# Reshaping a minibinder's interface with a DUF4314 protein

The target is a bacterial DUF4314 domain-containing protein, possibly just one domain of it.

Target sequence: MPVNEWERLGRQAKVIKQRYPKGTQVCLGHMEGENDMPSGLKGTVSFVDDIGQIFVSWENGRSLPLNTEVDSFQVVSRPKKERDGFSR

Starting binder sequence: MKLDFEKLVKAVEEALKNKEEEIIKIVISTKNVEIYLKIKDGLIEFYLYFTNENGKTFEAFKGKALVYKQGIRRRVKRLVKVLEKILGI

Here is the predicted structure of the unmutated complex.
């Protein structure tokens, strides 16, 4: 029964969501299978989904996500800490 | 056993084209698992239900994966790999 693998994947996605919050600026190294995505391209993280895909708004207008298992990139800057928001 | 990658790609393409919800149910009897994929526009919501030896069914996992018009096949391939890894297939 693969219950532990389900939990592990959920934990991995949560870690990626915490590490790359919305507003994180990244610089592309290499994107597997996307030959027209240049090394050095800058982008801003918009969100991370539940399977750990990092969605990025790239400066060339593309929106291809990063996969930490097969793509390489560097963090250029991180967003400022926000105070806890209150929602009514 | 492998999930049908091409069928899922087609379902995502149709959901984006028609802007209607597509629902795919995958039954894996050897694992007592049913997978529901609800595909609308660029969002895939997935639900895995497990039925134990007492016949009780519960939601074992759920999540969302986004599939933007660019890179549909890459996104679906990632989702299929994740699901196959979870199922041990």

All structures and binding effects described here are computed predictions, not measurements.

## The binder's second helix and fifth strand

The first mutant, K85R, exchanges Lys85 in the binder's second helix for arginine. The starting design has no reliably modelled placement on the target, so the lysine has no assignable contacts. The predicted outcome for engagement of the target is no change. The placement remains uncertain, and the starting design stays the parent, the best design so far, on which the next mutant is built.

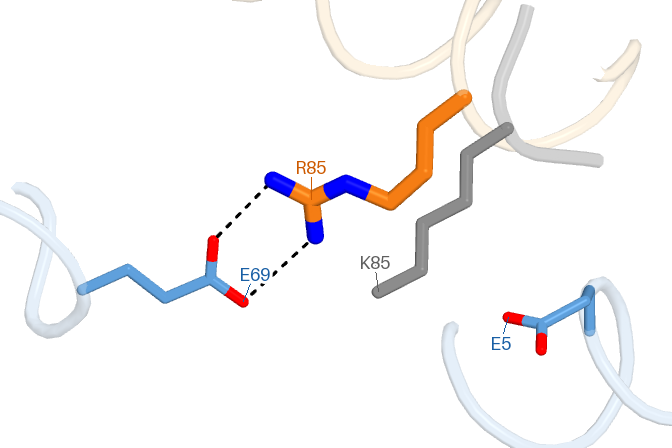
K85R is shown with the old side chain in gray, the new one in orange, and target residues Glu5 and Glu69 in blue. Throughout, dashed lines are the polar contacts of just the one model drawn; the discussion ignores those that don't recur across predictions.

R75T shortens Arg75, in the same helix and likewise without assignable contacts, to threonine. The mutant behaves as a greatly improved binder in the model and becomes the parent. Thr75 rests against target Gln53 and hydrogen-bonds to it. A short polar side chain probably lets the helix settle where the long arginine does not fit.

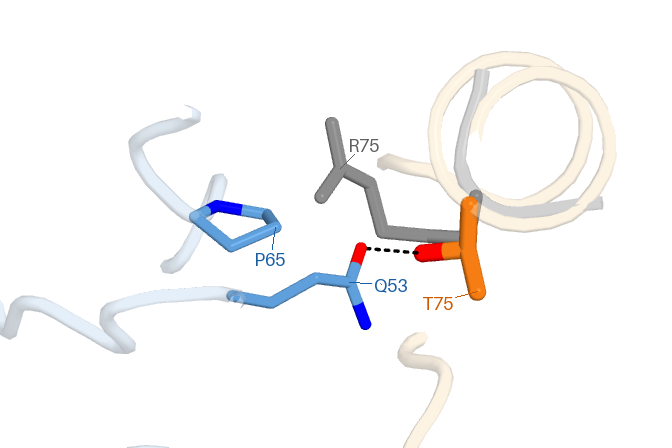
R75T is shown with target Gln53 and Pro65.

A65H puts histidine in place of Ala65, which lies in the binder's fifth strand against target Ile51. Predicted binding drops sharply. His65 keeps that contact and hydrogen-bonds to target Asp49 and Gln53. However, the backbone of binder Leu66 loses its bonds to those same residues, and binder Thr75 loses its bond to Gln53. The ring seems to displace better interactions than it supplies.

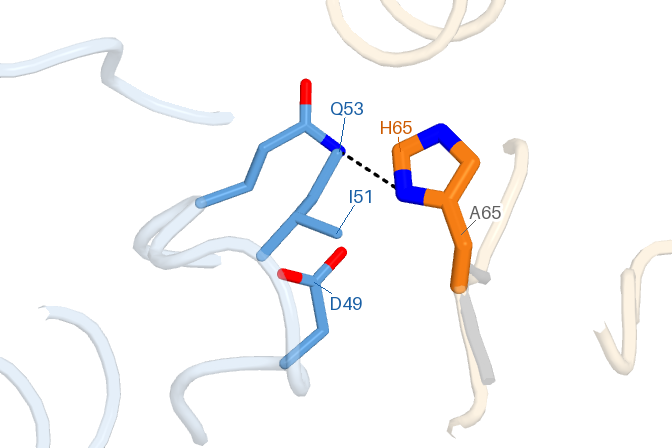
A65H is shown with target Asp49, Ile51 and Gln53.

R78E reverses a charge in the second helix. Binder Arg78 touches target Ile51 and Asn67, hydrogen-bonds to the Ile51 backbone and forms a salt bridge with target Glu69. The computed outcome is a loss of engagement. Glu78 contacts and hydrogen-bonds to Asn67 but gives up Ile51 and Glu69, suggesting that this site needs arginine's reach and positive charge.

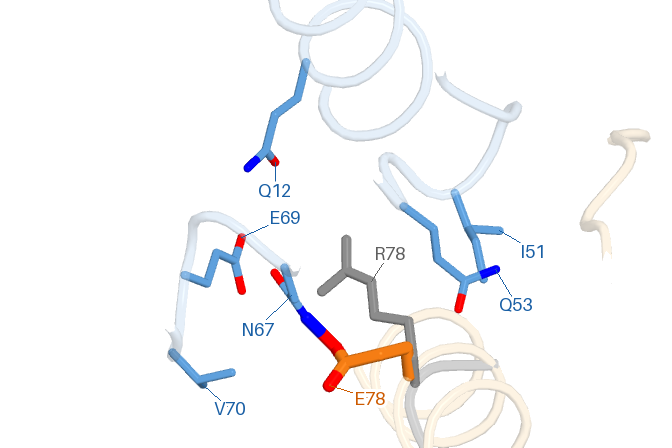
R78E is shown with target residues including Ile51, Asn67 and Glu69.

## The loop and its junction with the second helix

Q70D places aspartate in the binder loop before that helix, where Gln70 only grazes target Arg62 and Leu64. The mutant is modelled as an improved binder and becomes the parent, now R75T+Q70D. Asp70 forms a salt bridge with Arg62 and sits against Leu64. Giving the target's positive charge a negative partner is the likely source of the gain.

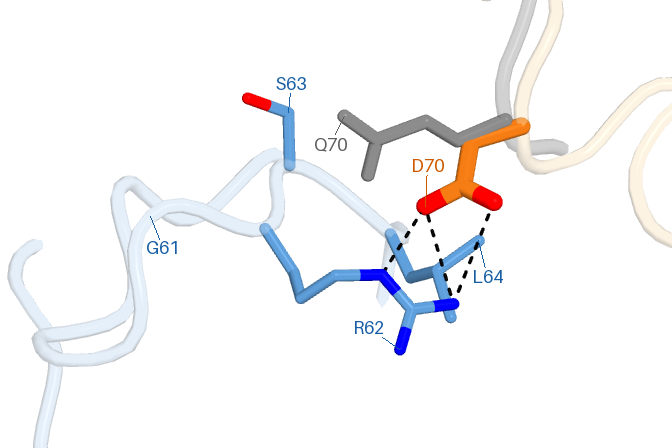
Q70D is shown with target Gly61, Arg62, Ser63 and Leu64.

R74P introduces proline into the second helix. Binder Arg74 lies against target Met31, hydrogen-bonds to the backbones of target Glu32 and Pro65, and pairs with target Asp71. Binding falls steeply, per the model. Pro74 merely brushes target Glu34, Gln53 and Leu64, and binder Val82 loses touch with target Leu9. Besides removing the arginine's network, proline may disturb the helix, since it has no backbone amide hydrogen to donate.

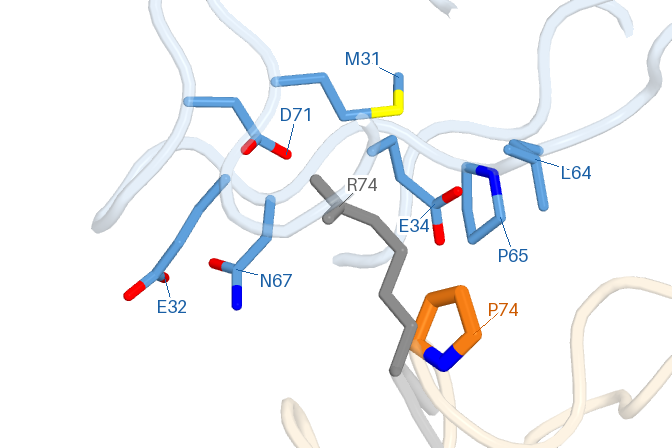
R74P is shown with target residues including Met31, Glu32, Pro65 and Asp71.

## Around target Trp6, Asp50 and Gln53

G63R adds a long side chain to the fifth strand, where binder Gly63 has only marginal contact with target Asp50. The predicted outcome is an improvement, making R75T+Q70D+G63R the parent. Arg63 lies along target Trp6, Leu9 and Asp50 and hydrogen-bonds to the Trp6 backbone. Binder Phe46 also gains contact with Trp6 and Leu9, and binder Val33 with target Pro2. The arginine appears to help seat the target's N-terminal helix against the binder's strands.

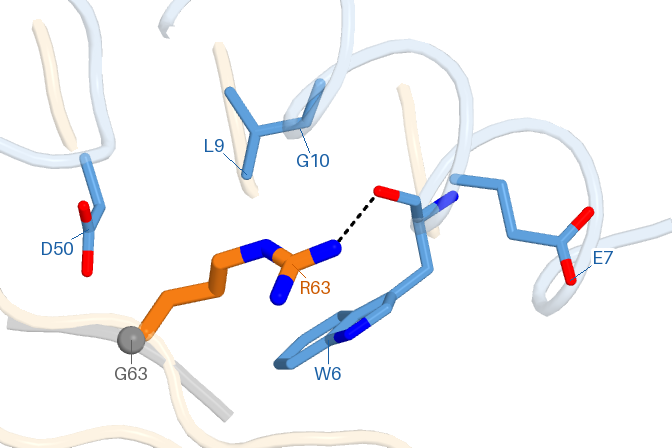
G63R is shown with target Trp6, Glu7, Leu9, Gly10 and Asp50.

K64F changes the next binder residue, Lys64, which hydrogen-bonds through its backbone to target Asp50. The mutant behaves as the parent's equal in the model and is not carried forward. Phe64 preserves the bonding and adds contact with Asp50. The useful interaction here probably belongs to the main chain, which either residue provides.

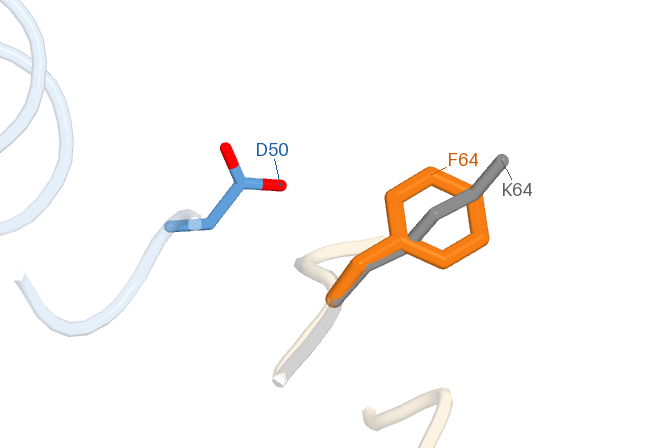
K64F is shown with target Asp50.

A65Y puts tyrosine where the methyl group of binder Ala65 meets target Ile51. Modelled binding drops a long way. Tyr65 still touches Ile51, but binder Val33 parts from target Pro2, and binder Phe46 from target Trp6 and Leu9. New salt bridges, from binder Arg74 to target Glu34 and binder Lys85 to target Glu69, do not compensate. As with histidine, the likely problem is bulk that shifts the interface.

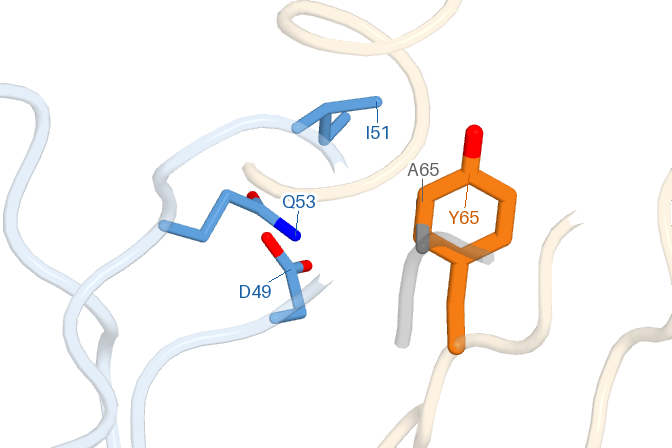
A65Y is shown with target Asp49, Ile51 and Gln53.

T75Y enlarges binder Thr75, the helix residue that touches and hydrogen-bonds to target Gln53. The computed result is a large loss of engagement. Tyr75 loses the bond and only skims target Ile51 and Gln53, while binder Phe46 leaves target Leu9 and Ile51. Together with the original arginine, this suggests that the position has little room for a large side chain.

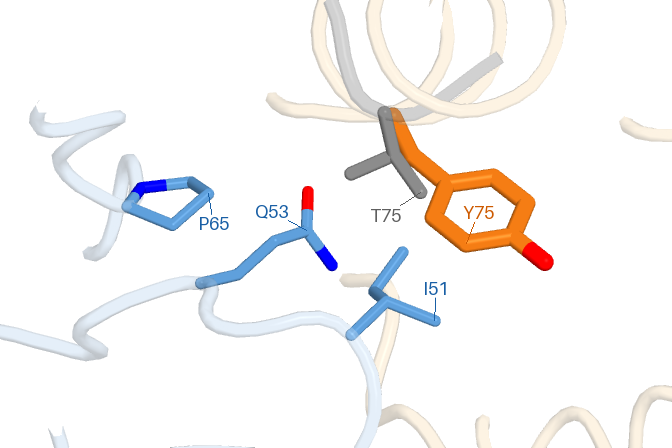
T75Y is shown with target Ile51, Gln53 and Pro65.

A65N replaces binder Ala65, beside target Ile51, with polar, medium-sized asparagine. The mutant is predicted to be a severely compromised binder. Asn65 touches target Asp49 and Ile51, but binder Val33, Phe46 and Leu48 lose contact with target Pro2, Leu9 and Trp6, respectively. Every larger residue tried here fares badly, which points to a tight space.

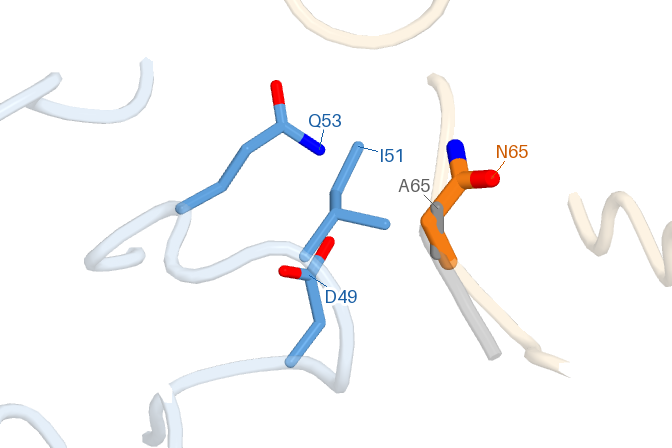
A65N is shown with target Asp49, Ile51 and Gln53.

R63A trims binder Arg63, which spans target Trp6, Leu9 and Asp50, to a methyl group. Binding drops, per the model. Ala63 reaches only Asp50, and the contacts that binder Val33 and Phe46 gained with the arginine disappear. This reversal supports the idea that G63R works through the long side chain rather than simply by removing a flexible glycine.

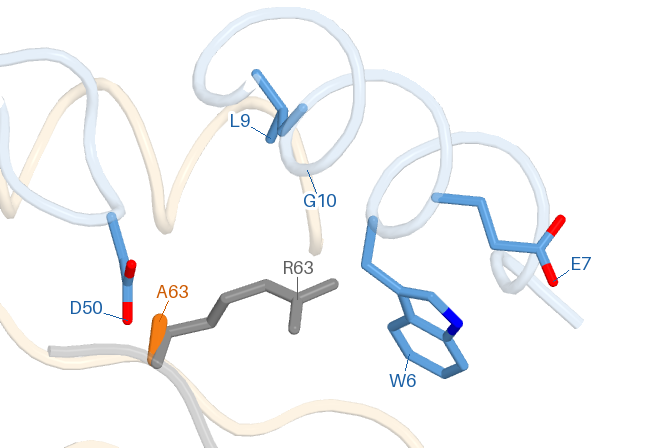
R63A is shown with target Trp6, Glu7, Leu9, Gly10 and Asp50.

## The target's charged loops

R74A substitutes helix-friendly alanine for binder Arg74, which in this parent engages target Met31, Glu34 and Asp71 and the backbones of target Glu32 and Pro65. The predicted outcome is a loss. Ala74 retains only a faint touch on Glu34. The arginine's contacts therefore seem to matter in themselves, and the larger penalty for proline, though seen in an earlier parent, may reflect added backbone strain.

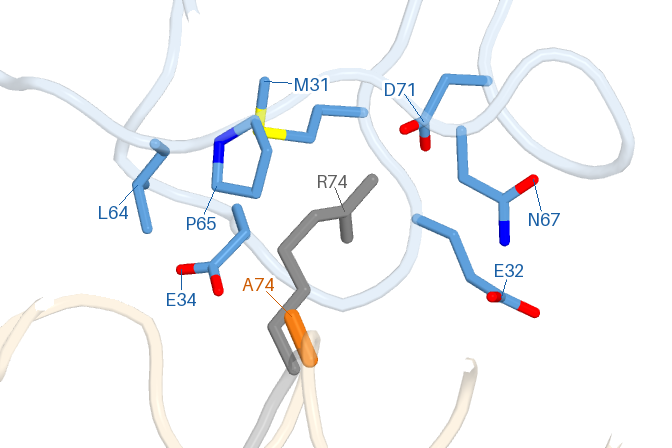
R74A is shown with target residues including Met31, Glu32, Glu34, Pro65 and Asp71.

D70E lengthens binder Asp70, the loop residue that pairs with target Arg62 and touches target Leu64. The mutant is modelled as equivalent to the parent, so aspartate stays. Glu70 keeps both partners and adds a hydrogen bond to the backbone of target Ser63, while binder Arg74 loses contact with target Glu34. Charge appears to count for more than length here.

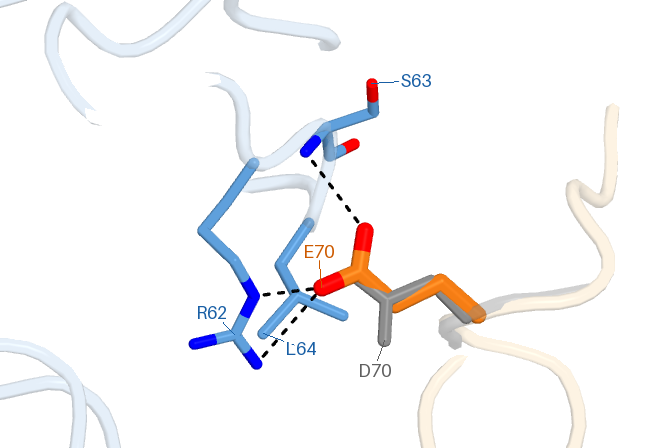
D70E is shown with target Arg62, Ser63 and Leu64.

## The target's N-terminal helix and the Leu64 patch

F50N puts asparagine in the binder's third strand, where Phe50 scarcely reaches target Met1. Predicted binding holds steady, and the parent is kept. Asn50 and binder Leu48 now touch target Val3, while the contacts around target Trp6 rearrange. The phenyl ring probably contributes little to the interface.

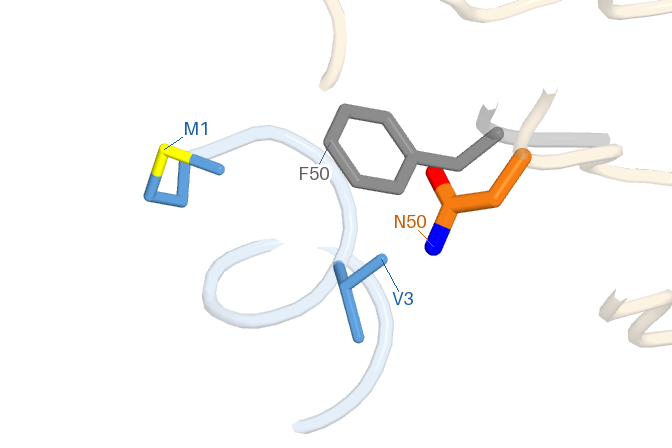
F50N is shown with target Met1 and Val3.

R63E reverses the charge of binder Arg63, which contacts target Trp6, Leu9 and Asp50. The modelled outcome is a large loss of engagement. Glu63 still touches and hydrogen-bonds to Trp6, but it no longer reaches Leu9 and brings a negative charge close to Asp50. That repulsion would explain why glutamate costs more than alanine.

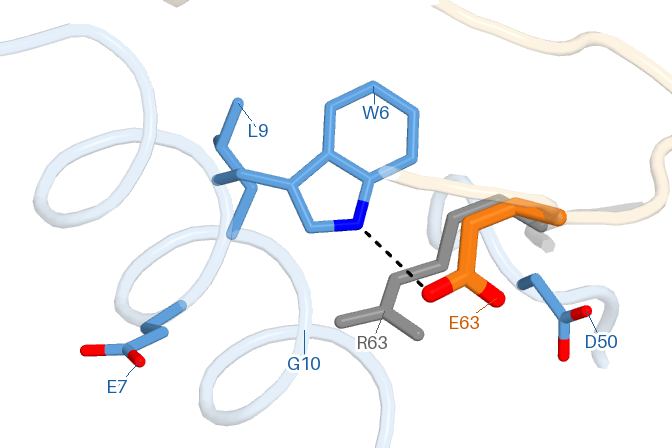
R63E is shown with target Trp6, Glu7, Leu9, Gly10 and Asp50.

G71V adds a branched side chain at binder Gly71, a loop residue in glancing contact with target Leu64. The mutant behaves as a much poorer binder in the model. Val71 meets target Phe55, Leu64 and Pro65, yet the backbone of binder Leu66 loses its hydrogen bonds to target Asp49 and Gln53. Valine may wedge the surfaces apart or prevent a loop shape that glycine allows.

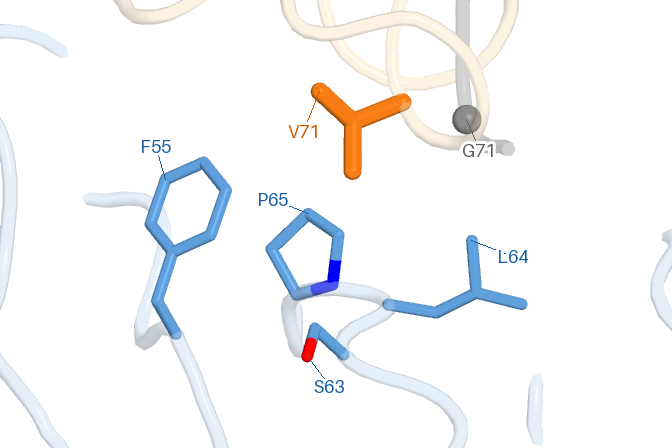
G71V is shown with target Phe55, Ser63, Leu64 and Pro65.

F46Y adds a hydroxyl to binder Phe46, a third-strand residue nestled among target Trp6, Leu9 and Ile51. Computed binding drops, so phenylalanine stays. Tyr46 keeps Trp6 and Ile51 but loses Leu9, as do binder Arg63 and Val82, while binder Lys85 and Ile86 touch it instead. The polar group likely unsettles a closely fitted hydrophobic cluster.

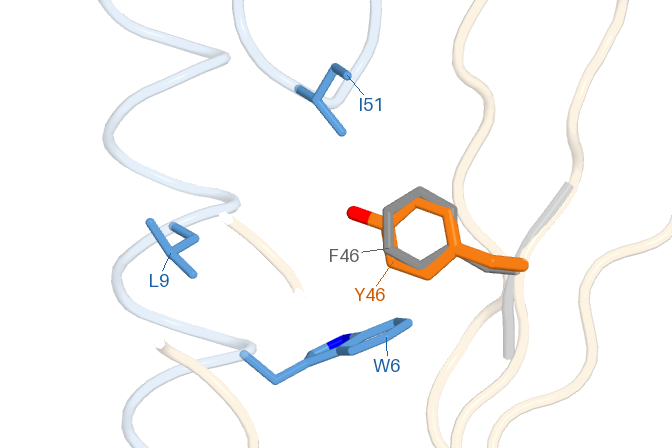
F46Y is shown with target Trp6, Leu9 and Ile51.

## The interface as a whole

The best design is R75T+Q70D+G63R. It is predicted to bind far better than the starting design, and its interface is modelled with confidence.

Final binder sequence: MKLDFEKLVKAVEEALKNKEEEIIKIVISTKNVEIYLKIKDGLIEFYLYFTNENGKTFEAFKRKALVYKDGIRRTVKRLVKVLEKILGI

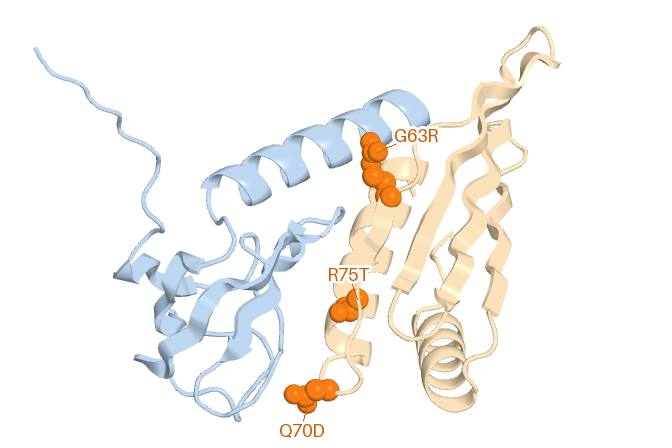
The whole final complex is shown with the target in pale blue, the binder in pale orange, and the side chains that differ from the start as orange spheres.

The predictions favor small binder residues around the target's Ile51, Gln53 and Leu64: alanine at 65, hydrogen-bonding threonine at 75 and glycine at 71. These appear to permit a close approach, with the backbone of binder Lys64 bonded to target Asp50 and that of binder Leu66 to target Asp49 and Gln53.

Around this center, they favor complementary charges and a nonpolar patch. Binder Arg74 and Arg78 pair with target Asp71 and Glu69, and either acidic residue at binder position 70 pairs with target Arg62. Binder Arg63 spans target Asp50 and the N-terminal helix, while binder Phe46 fits among target Trp6, Leu9 and Ile51. Binder positions 50 and 64 tolerate the replacements tried, and position 85 is tested only before the binder has a reliable placement.

The predictions disfavor added bulk at binder positions 65, 71 and 75, negative charge at 63 or 78, removal of the arginine at 63 or 74, and a hydroxyl on the ring at 46. A replacement's new contacts should always be weighed against those it costs elsewhere.